# An antibody Fv and its interface with a YegP family protein

The starting design is an antibody Fv modelled against a bacterial YegP family protein. All structures and binding effects described here are computed predictions, not experimental measurements. Residues are numbered sequentially along each chain.

Target: MSAYFKLFKASNGQYFFTLHSSGNHETVLNASETYHTKQGAQNGIDSVKSNAPAASNYTKQTDASGQYRFRLQAQNNKAIGVSEAYTTAQNRDNGITWVMNNAPGATTVDHT

Starting design: VH: QVQLVQSGAEVKKPGSSVKVSCKASGYTLYLDVINWVRQAPGQGLEWMGRVLPLYGVIDYAEKFKKRVTITADKSTSTAYMELSSLRSEDTAVYYCARGKSLNNGLDYWGQGTLVTVSS VL: EIVLTQSPDFQSVTPKEKVTITCSANSAVENFYWYQQKPDQSPKLWVHGTSKRYSGVPSRFSGSGSGTDFTLTINSLEAEDAATYYCHHVEDFTSTFGGGTKVEIK

Structure prediction before any mutation:
């Protein structure tokens, strides 16, 4: 597998997830919010997997420091994931392609 | 370019507290993981803890958890580390450092804040 | 708690020769990094994801390893490579550094 999710319970009792590359284990995409329940976070993971294949679900951002990011949105335009920071637009766009291709088939590692 | 700017050097007496600030310039702090790392003179790097402002999560190294408080203010893009009950062995340079996300390496470091604890 | 043990603590090496630094963990780690620090400077991320050189790092540096045993190699030492090198792991809720390896030009 080239990608996997981690599912966490935070110290404040809420849940979140991250998406990782299997090659170097670094985080590529973060949940845009925390969830009150474990099932809520799992639904968020399923939403990432189902929405990831369509390029139209991604929005691109450039911040004032010149860093590039993207967000993945659900069908209701609610953001469900936010990317790591990239130093170039090309690497940010490569990150989008990577998530499109790898998130749908990713497994989940439960760290709750 | 990401910059982390720390507050200036401090001289403290044993038993007091110090609060070091770390301001992130030009971007939204809450998307990053801010770590605190110290280095005593002639010694190695020592991880103290981190804050994940997006989630309101704070993790502490066991050695420091009773004396350290790490916080972040998203509106000012500033993280803080407060170390209480200072001892002479707490004399060190204190660094803030960011990771792009959870479990990532520390790709940007502040300039360091020297804290000297002496009678 | 994961402990990272670096070896050696210190090396004095003739220019152009190979430098090998090892870092051993007391249990398996996945998120592994190397940093370079020169005197009176902040550390710099040098190798990330075990083996990927960070931007601007010369190709003479390479990282390798997995599980508990990791290596940083400088295949032909240059004067500007004299520094202290630290290994580092990141887990879900904690992180530690190795003790450091100081590299000097003989």
């Amino acid at each position: 597998m080239s990608a996997y999710f981690k599912l966490f319970k935070a110290s404040n009792g809420q849940y979140f997830f991250t998406l990782h590359s299997s090659g170097n284990h670094e985080t590529v995409l973060n949940a845009s919010e925390t969830y009150h329940t474990k099932q809520g976070a799992q639904n968020g993971i399923d939403s990432v997997k189902s929405n990831a294949p369509a390029a139209s679900n991604y929005t691109k951002q450039t911040d004032a420091s010149g860093q590039y990011r993207f967000r993945l949105q659900a069908q209701n335009n609610k953001a469900i994931g936010v990317s790591e920071a990239y130093t170039t637009a090309q690497n940010r766009d490569n990150g989008i392609t990577w998530v499109m291709n790898n998130a749908p088939g990713a497994t989940t590692v439960d760290h709750t | 370019q990401v910059q982390l700017v720390q507050s200036g050097a401090e001289v403290k007496k044993p038993g007091s507290s110090v609060k070091v600030s770390c301001k992130a310039s030009g971007y939204t702090l809450y998307l990053d993981v801010i770590n605190w790392v110290r280095q005593a003179p002639g010694q190695g790097l020592e991880w103290m803890g981190r804050v994940l402002p997006l989630y309101g999560v704070i993790d502490y190294a066991e050695k420091f958890k009773k004396r350290v408080t790490i916080t972040a203010d998203k509106s000012t893009s500033t993280a803080y580390m407060e170390l209480s009950s200072l001892r002479s062995e707490d004399t060190a340079v204190y660094y803030c450092a960011r990771g792009k996300s959870l479990n990532n390496g520390l790709d940007y470091w502040g300039q360091g804040t020297l804290v000297t604890v002496s009678s | 708690e994961i402990v990272l043990t670096q070896s050696p603590d210190f090396q004095s090496v003739t220019p152009k020769e190979k430098v090998t630094i090892t870092c051993s963990a007391n249990s398996a780690v996945e998120n592994f990094y190397w940093y370079q620090q020169k005197p009176d400077q902040s550390p710099k991320l040098w190798v990330h994801g075990t083996s990927k050189r960070y931007s601007g790092v010369p190709s003479r540096f390479s990282g390798s390893g997995s599980g508990t045993d990791f290596t940083l190699t400088i295949n032909s030492l240059e004067a500007e490579d004299a520094a202290t090198y630290y290994c580092h792991h990141v887990e879900d809720f904690t992180s530690t550094f190795g003790g450091g390896t100081k590299v000097e030009i003989k």

Heavy-chain CDR-H1 lies against target Ser65, Arg69 and Val82, while CDR-H2 covers target Phe16 and Thr34. CDR-H3 reaches across target Phe8, Thr27, Asn30 and Glu84. The light chain meets target Lys6, Phe8, His25, Glu26 and His111. Each round edits the working design, the best so far.

## CDR-H2 and CDR-L3

Q: Heavy-chain Tyr55 rests on target Phe16 and Thr34 and hydrogen-bonds to Asn12 and the Ala31 backbone. What happens with phenylalanine in place of Tyr55?

A: The modelled interaction gets weaker, so tyrosine stays. The new ring lies against target Ser32, Glu33 and Thr34, without the hydrogen bonds or the Phe16 contact. It probably fits this patch less well.

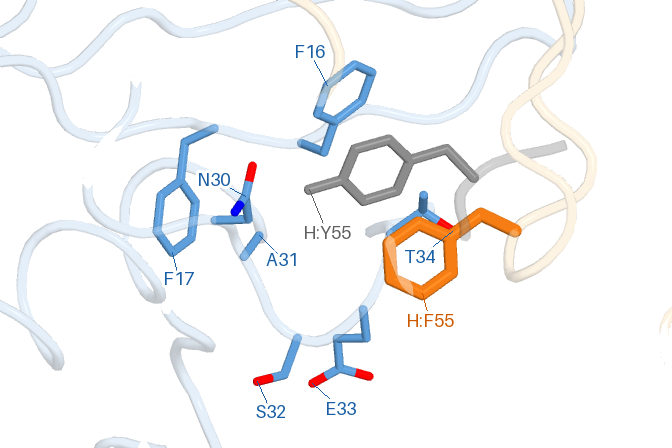
Phenylalanine (new side chain, orange) in place of heavy-chain Tyr55 (old side chain, gray), with target residues including Phe16, Ala31 and Thr34 in blue. The close-ups each come from a single predicted structure, whose polar contacts are dashed; a bond that most other predictions lack is treated as absent in the text.

Q: Light-chain Asp92 forms a salt bridge with target Lys6, hydrogen-bonds to His111 and touches Phe8. What does threonine in place of Asp92 do?

A: The edit is predicted to impair binding and is dropped. Threonine keeps only the Phe8 contact. Being uncharged, it cannot pair with the lysine, which suggests that the carboxylate matters here.

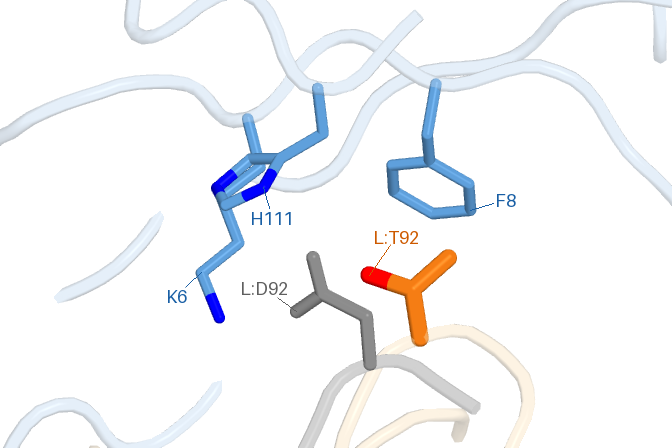
Threonine in place of light-chain Asp92, with target Lys6, Phe8 and His111.

## Around target Arg69 and Glu26

Q: Heavy-chain Leu31, in CDR-H1, leans on target Arg69 and Val82. How does glutamate in place of Leu31 fare?

A: It is expected to enhance affinity and joins the working design. Glutamate still lies along target Arg69 and now forms salt bridges with both Arg69 and Arg71. An acid probably suits this positive strand better than leucine does.

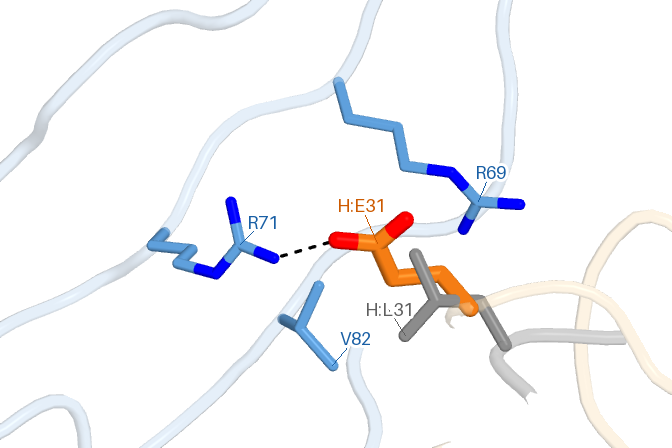
Glutamate in place of heavy-chain Leu31, with target Arg69, Arg71 and Val82.

Q: Heavy-chain Arg98 hydrogen-bonds to target Gln67, close to the similarly charged Arg69. Heavy-chain Lys100 pairs with target Glu84 and shares a backbone hydrogen bond with Ala85. What follows from histidine in place of Arg98 and tryptophan in place of Lys100?

A: The modelled interface deteriorates sharply, and both edits are discarded. The Fv can no longer be placed reliably, so new contacts cannot be read. Losing the lysine's salt bridge may contribute, but the two effects cannot be separated.

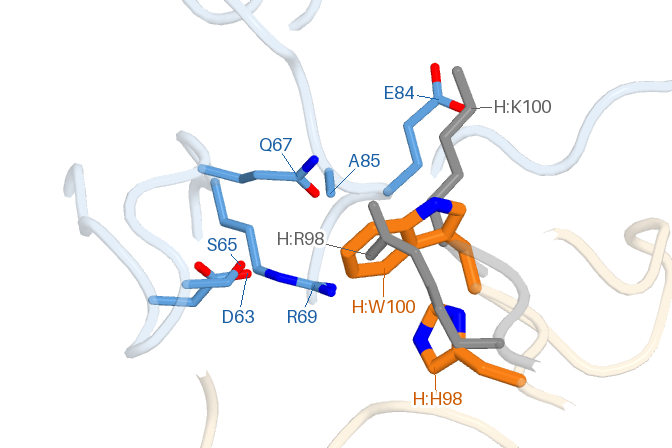
Histidine in place of heavy-chain Arg98 and tryptophan in place of Lys100, with target Gln67, Arg69, Glu84 and Ala85.

Q: Light-chain Gly49, in CDR-L2, hydrogen-bonds through its backbone to target Glu26. What about aspartate in place of Gly49?

A: This is predicted to be deleterious, and glycine remains. Aspartate touches target Asn24, but the hydrogen bond disappears and its negative charge sits near Glu26. Repulsion is a likely cause.

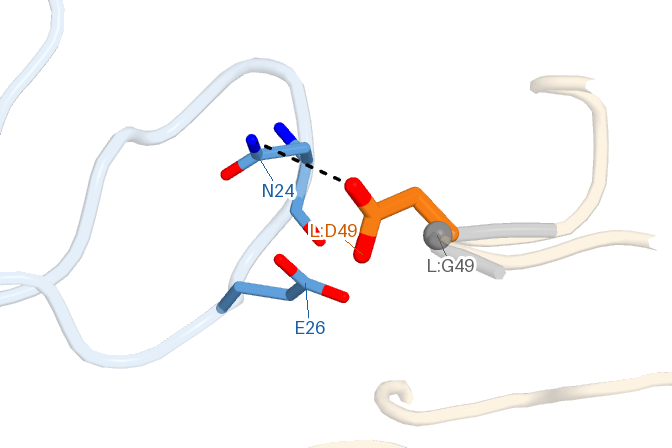
Aspartate in place of light-chain Gly49, with target Asn24 and Glu26.

## CDR-H2, CDR-H3 and their neighbours

Q: In the working design, heavy-chain Tyr55 contacts target Phe16, Ser32, Glu33 and Thr34 and hydrogen-bonds to the Ala31 backbone. What is the effect of serine in place of Tyr55?

A: It is expected to reduce affinity and is set aside. Serine reaches target Phe16 and Glu33 but loses Ala31, Ser32 and Thr34. It seems too small to cover the patch.

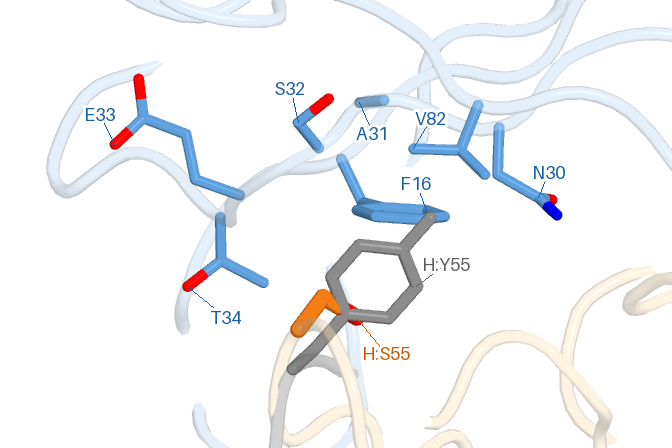
Serine in place of heavy-chain Tyr55, with target Phe16, Ser32, Glu33 and Thr34.

Q: Heavy-chain Lys100 lies against target Glu84 and Ala85, with a salt bridge to the first and a backbone hydrogen bond to the second. What does valine in place of Lys100 do?

A: The modelled interaction gets much weaker, so lysine is retained. Valine touches target Ala85 and makes a backbone hydrogen bond to Arg69, but no longer engages Glu84. This points to a need for a long, positive side chain, consistent with the round that included tryptophan here.

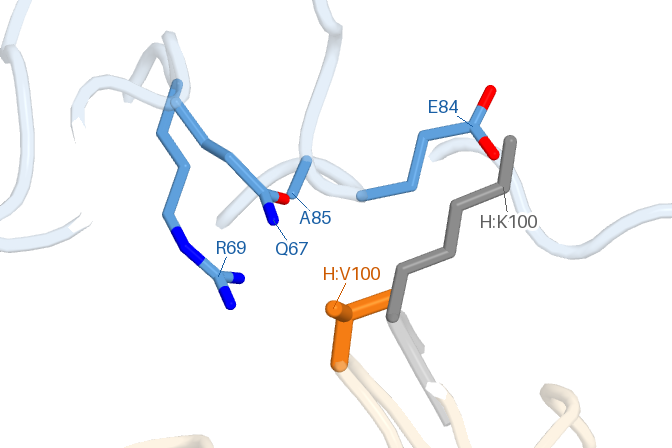
Valine in place of heavy-chain Lys100, with target Arg69, Glu84 and Ala85.

Q: Heavy-chain Asn104 hydrogen-bonds to target Glu84 and the Thr27 backbone, while light-chain Phe93 only grazes target Lys9. What happens with tyrosine in place of Asn104 and aspartate in place of Phe93?

A: The pair is predicted to be neutral and is not adopted. Tyrosine gives up the hydrogen bonds and settles against target Glu26, while aspartate just brushes Ser11. Heavy-chain Glu31 also loses its salt bridge to target Arg69. The new packing may offset these losses.

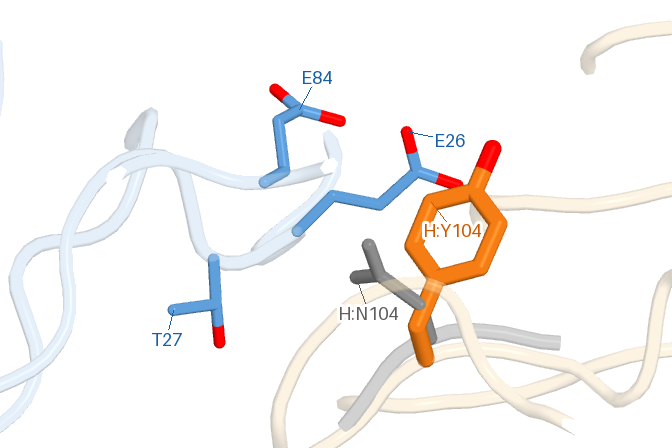
Tyrosine in place of heavy-chain Asn104, with target Glu26, Thr27 and Glu84.

Q: With the same contacts at stake, what about glycine in place of heavy-chain Asn104 and alanine in place of light-chain Phe93?

A: The modelled interface deteriorates, and the working design stands. Neither small residue keeps a steady contact with the target, and heavy-chain Glu31 comes away from target Arg69. Unlike tyrosine, glycine offers nothing in exchange for the lost hydrogen bonds. That may explain the difference, although the alanine could also contribute.

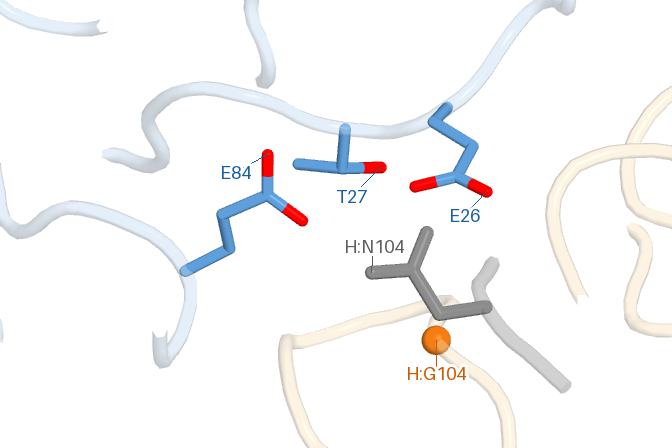
Glycine in place of heavy-chain Asn104, with target Glu26, Thr27 and Glu84.

## CDR-H1 and CDR-H3

Q: Heavy-chain Tyr30 makes glancing contact with target Arg71, and heavy-chain Asn103 rests on target His20. How do glutamate in place of Tyr30 and isoleucine in place of Asn103 fare?

A: Together they are predicted to impair binding severely, and neither is kept. No trustworthy arrangement of the complex emerges. The modest contacts of the old residues do not explain so large an effect, and either edit could be responsible.

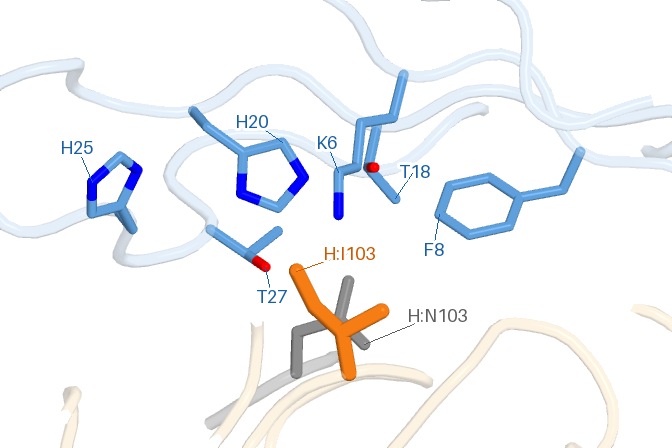
Isoleucine in place of heavy-chain Asn103, with target residues including Phe8, His20 and Thr27.

Q: Heavy-chain Asp32 forms a salt bridge with target Arg69. What follows from proline in place of Asp32?

A: It is predicted to be strongly deleterious, so aspartate stays. The position of the Fv on the target becomes uncertain. Proline removes the charge and restricts the backbone, so it may both break the salt bridge and distort CDR-H1.

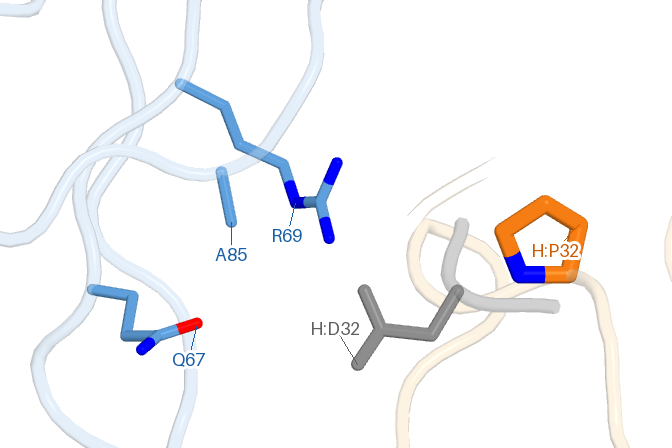
Proline in place of heavy-chain Asp32, with target Gln67, Arg69 and Ala85.

## Around target Phe16, Asn30 and His25

Q: Heavy-chain Tyr55 still covers target Phe16 and Ser32 through Thr34, with its hydrogen bond to the Ala31 backbone. What does leucine in place of Tyr55 do?

A: The modelled interaction gets much stronger, and leucine enters the working design. It keeps all that packing without the hydrogen bond. Heavy-chain Val57 now also meets target Phe16, and heavy-chain Glu31 meets Val82. Phenylalanine lost Phe16 and serine lost Thr34, whereas leucine holds both, so shape probably matters more here than hydrogen bonding.

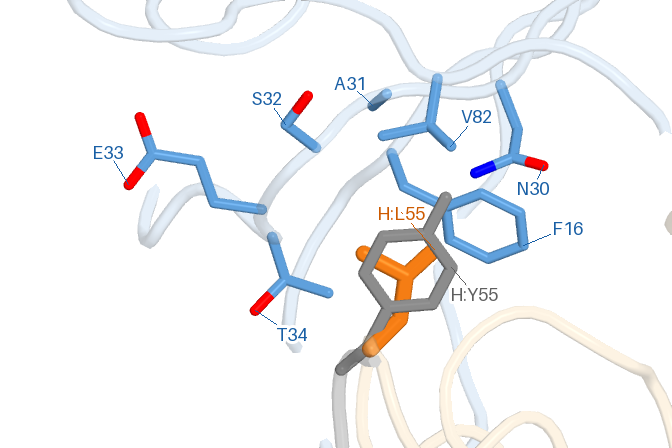
Leucine in place of heavy-chain Tyr55, with target Phe16, Ser32, Glu33 and Thr34.

Q: Heavy-chain Val57 sits against target Phe16. What is the effect of leucine in place of Val57?

A: The edit is predicted to be neutral, and valine stays. Leucine contacts the same ring, and its extra carbon appears to add nothing useful.

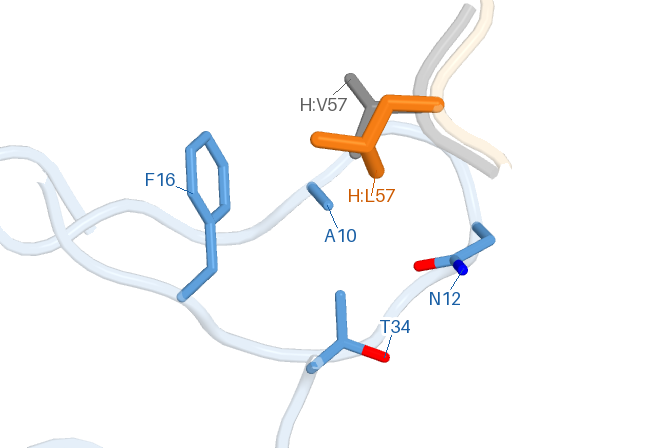
Leucine in place of heavy-chain Val57, with target Ala10, Asn12, Phe16 and Thr34.

Q: Heavy-chain Leu52 scarcely reaches target Asn30, and heavy-chain Asn103 now only skims target Lys6, Phe8, His20, Glu26 and Thr27. What happens with phenylalanine in place of Leu52 and glycine in place of Asn103?

A: The pair is predicted to improve binding, and both edits are carried forward. Phenylalanine packs against target Asn30, while glycine just grazes Thr27. Heavy-chain Glu31 gains a backbone hydrogen bond to target Arg69. The ring may fill a gap and glycine may ease crowding in CDR-H3, but neither can be credited alone.

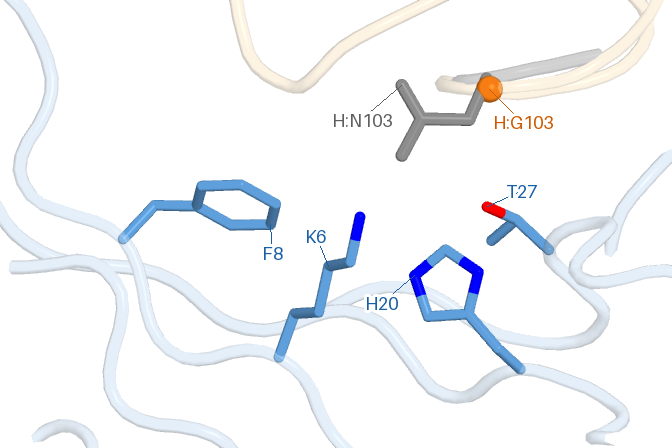
Glycine in place of heavy-chain Asn103, with target Lys6, Phe8, His20 and Thr27.

Q: Heavy-chain Val57 touches target Phe16, and light-chain Asn31 lies against target His25 and hydrogen-bonds to its backbone. What about leucine in place of Val57 with serine in place of Asn31?

A: Predicted affinity is essentially unchanged, and neither edit is adopted. Leucine again meets target Phe16, while serine keeps only a faint contact with His25. Light-chain Glu30 gains a salt bridge with target Lys6, and light-chain Phe93 reaches Phe16, which may compensate.

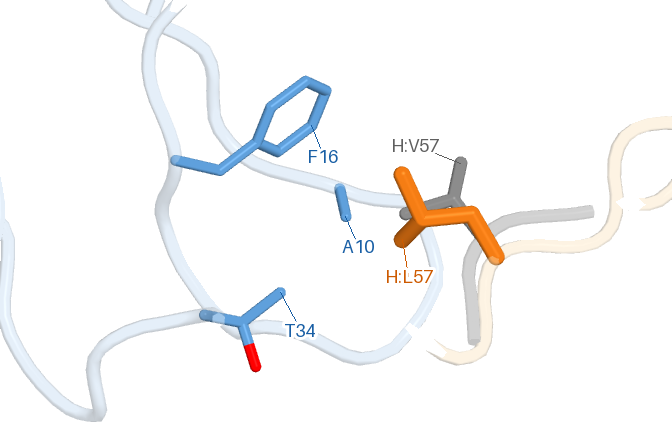
Leucine in place of heavy-chain Val57, with target Ala10, Phe16 and Thr34.

## The whole interface

The best design overall carries heavy-chain Glu31, Phe52, Leu55 and Gly103, with the light chain unchanged. It is predicted to bind much more strongly than the starting design, and its interface is modelled with confidence.

Final design: VH: QVQLVQSGAEVKKPGSSVKVSCKASGYTLYEDVINWVRQAPGQGLEWMGRVFPLLGVIDYAEKFKKRVTITADKSTSTAYMELSSLRSEDTAVYYCARGKSLGNGLDYWGQGTLVTVSS VL: EIVLTQSPDFQSVTPKEKVTITCSANSAVENFYWYQQKPDQSPKLWVHGTSKRYSGVPSRFSGSGSGTDFTLTINSLEAEDAATYYCHHVEDFTSTFGGGTKVEIK

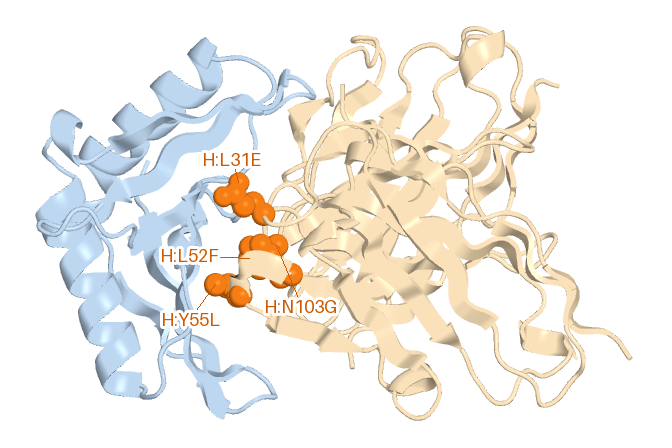
The final complex, with the target in pale blue, the Fv in pale orange and side chains that differ from the start as orange spheres.

## What this target wants from a binder

The predictions favor matching the target's charges: acidic heavy-chain Glu31 and Asp32 by target Arg69 and Arg71, heavy-chain Lys100 opposite target Glu84, and light-chain Asp92 opposite target Lys6.

Over target Phe16 and Thr34, they favor a medium-sized aliphatic side chain, leucine, at heavy-chain position 55, with valine or leucine at 57. Heavy-chain Phe52 against target Asn30 and Gly103 in CDR-H3 are favored as a pair. Heavy-chain position 104 seems to need some contact with the target, whether through hydrogen bonds or packing.

The predictions argue against an acid at light-chain position 49 beside target Glu26, proline at heavy-chain 32, serine or phenylalanine at heavy-chain 55, and uncharged replacements for heavy-chain Lys100 or light-chain Asp92. Heavy-chain Glu30 with Ile103 is also disfavored as a combination.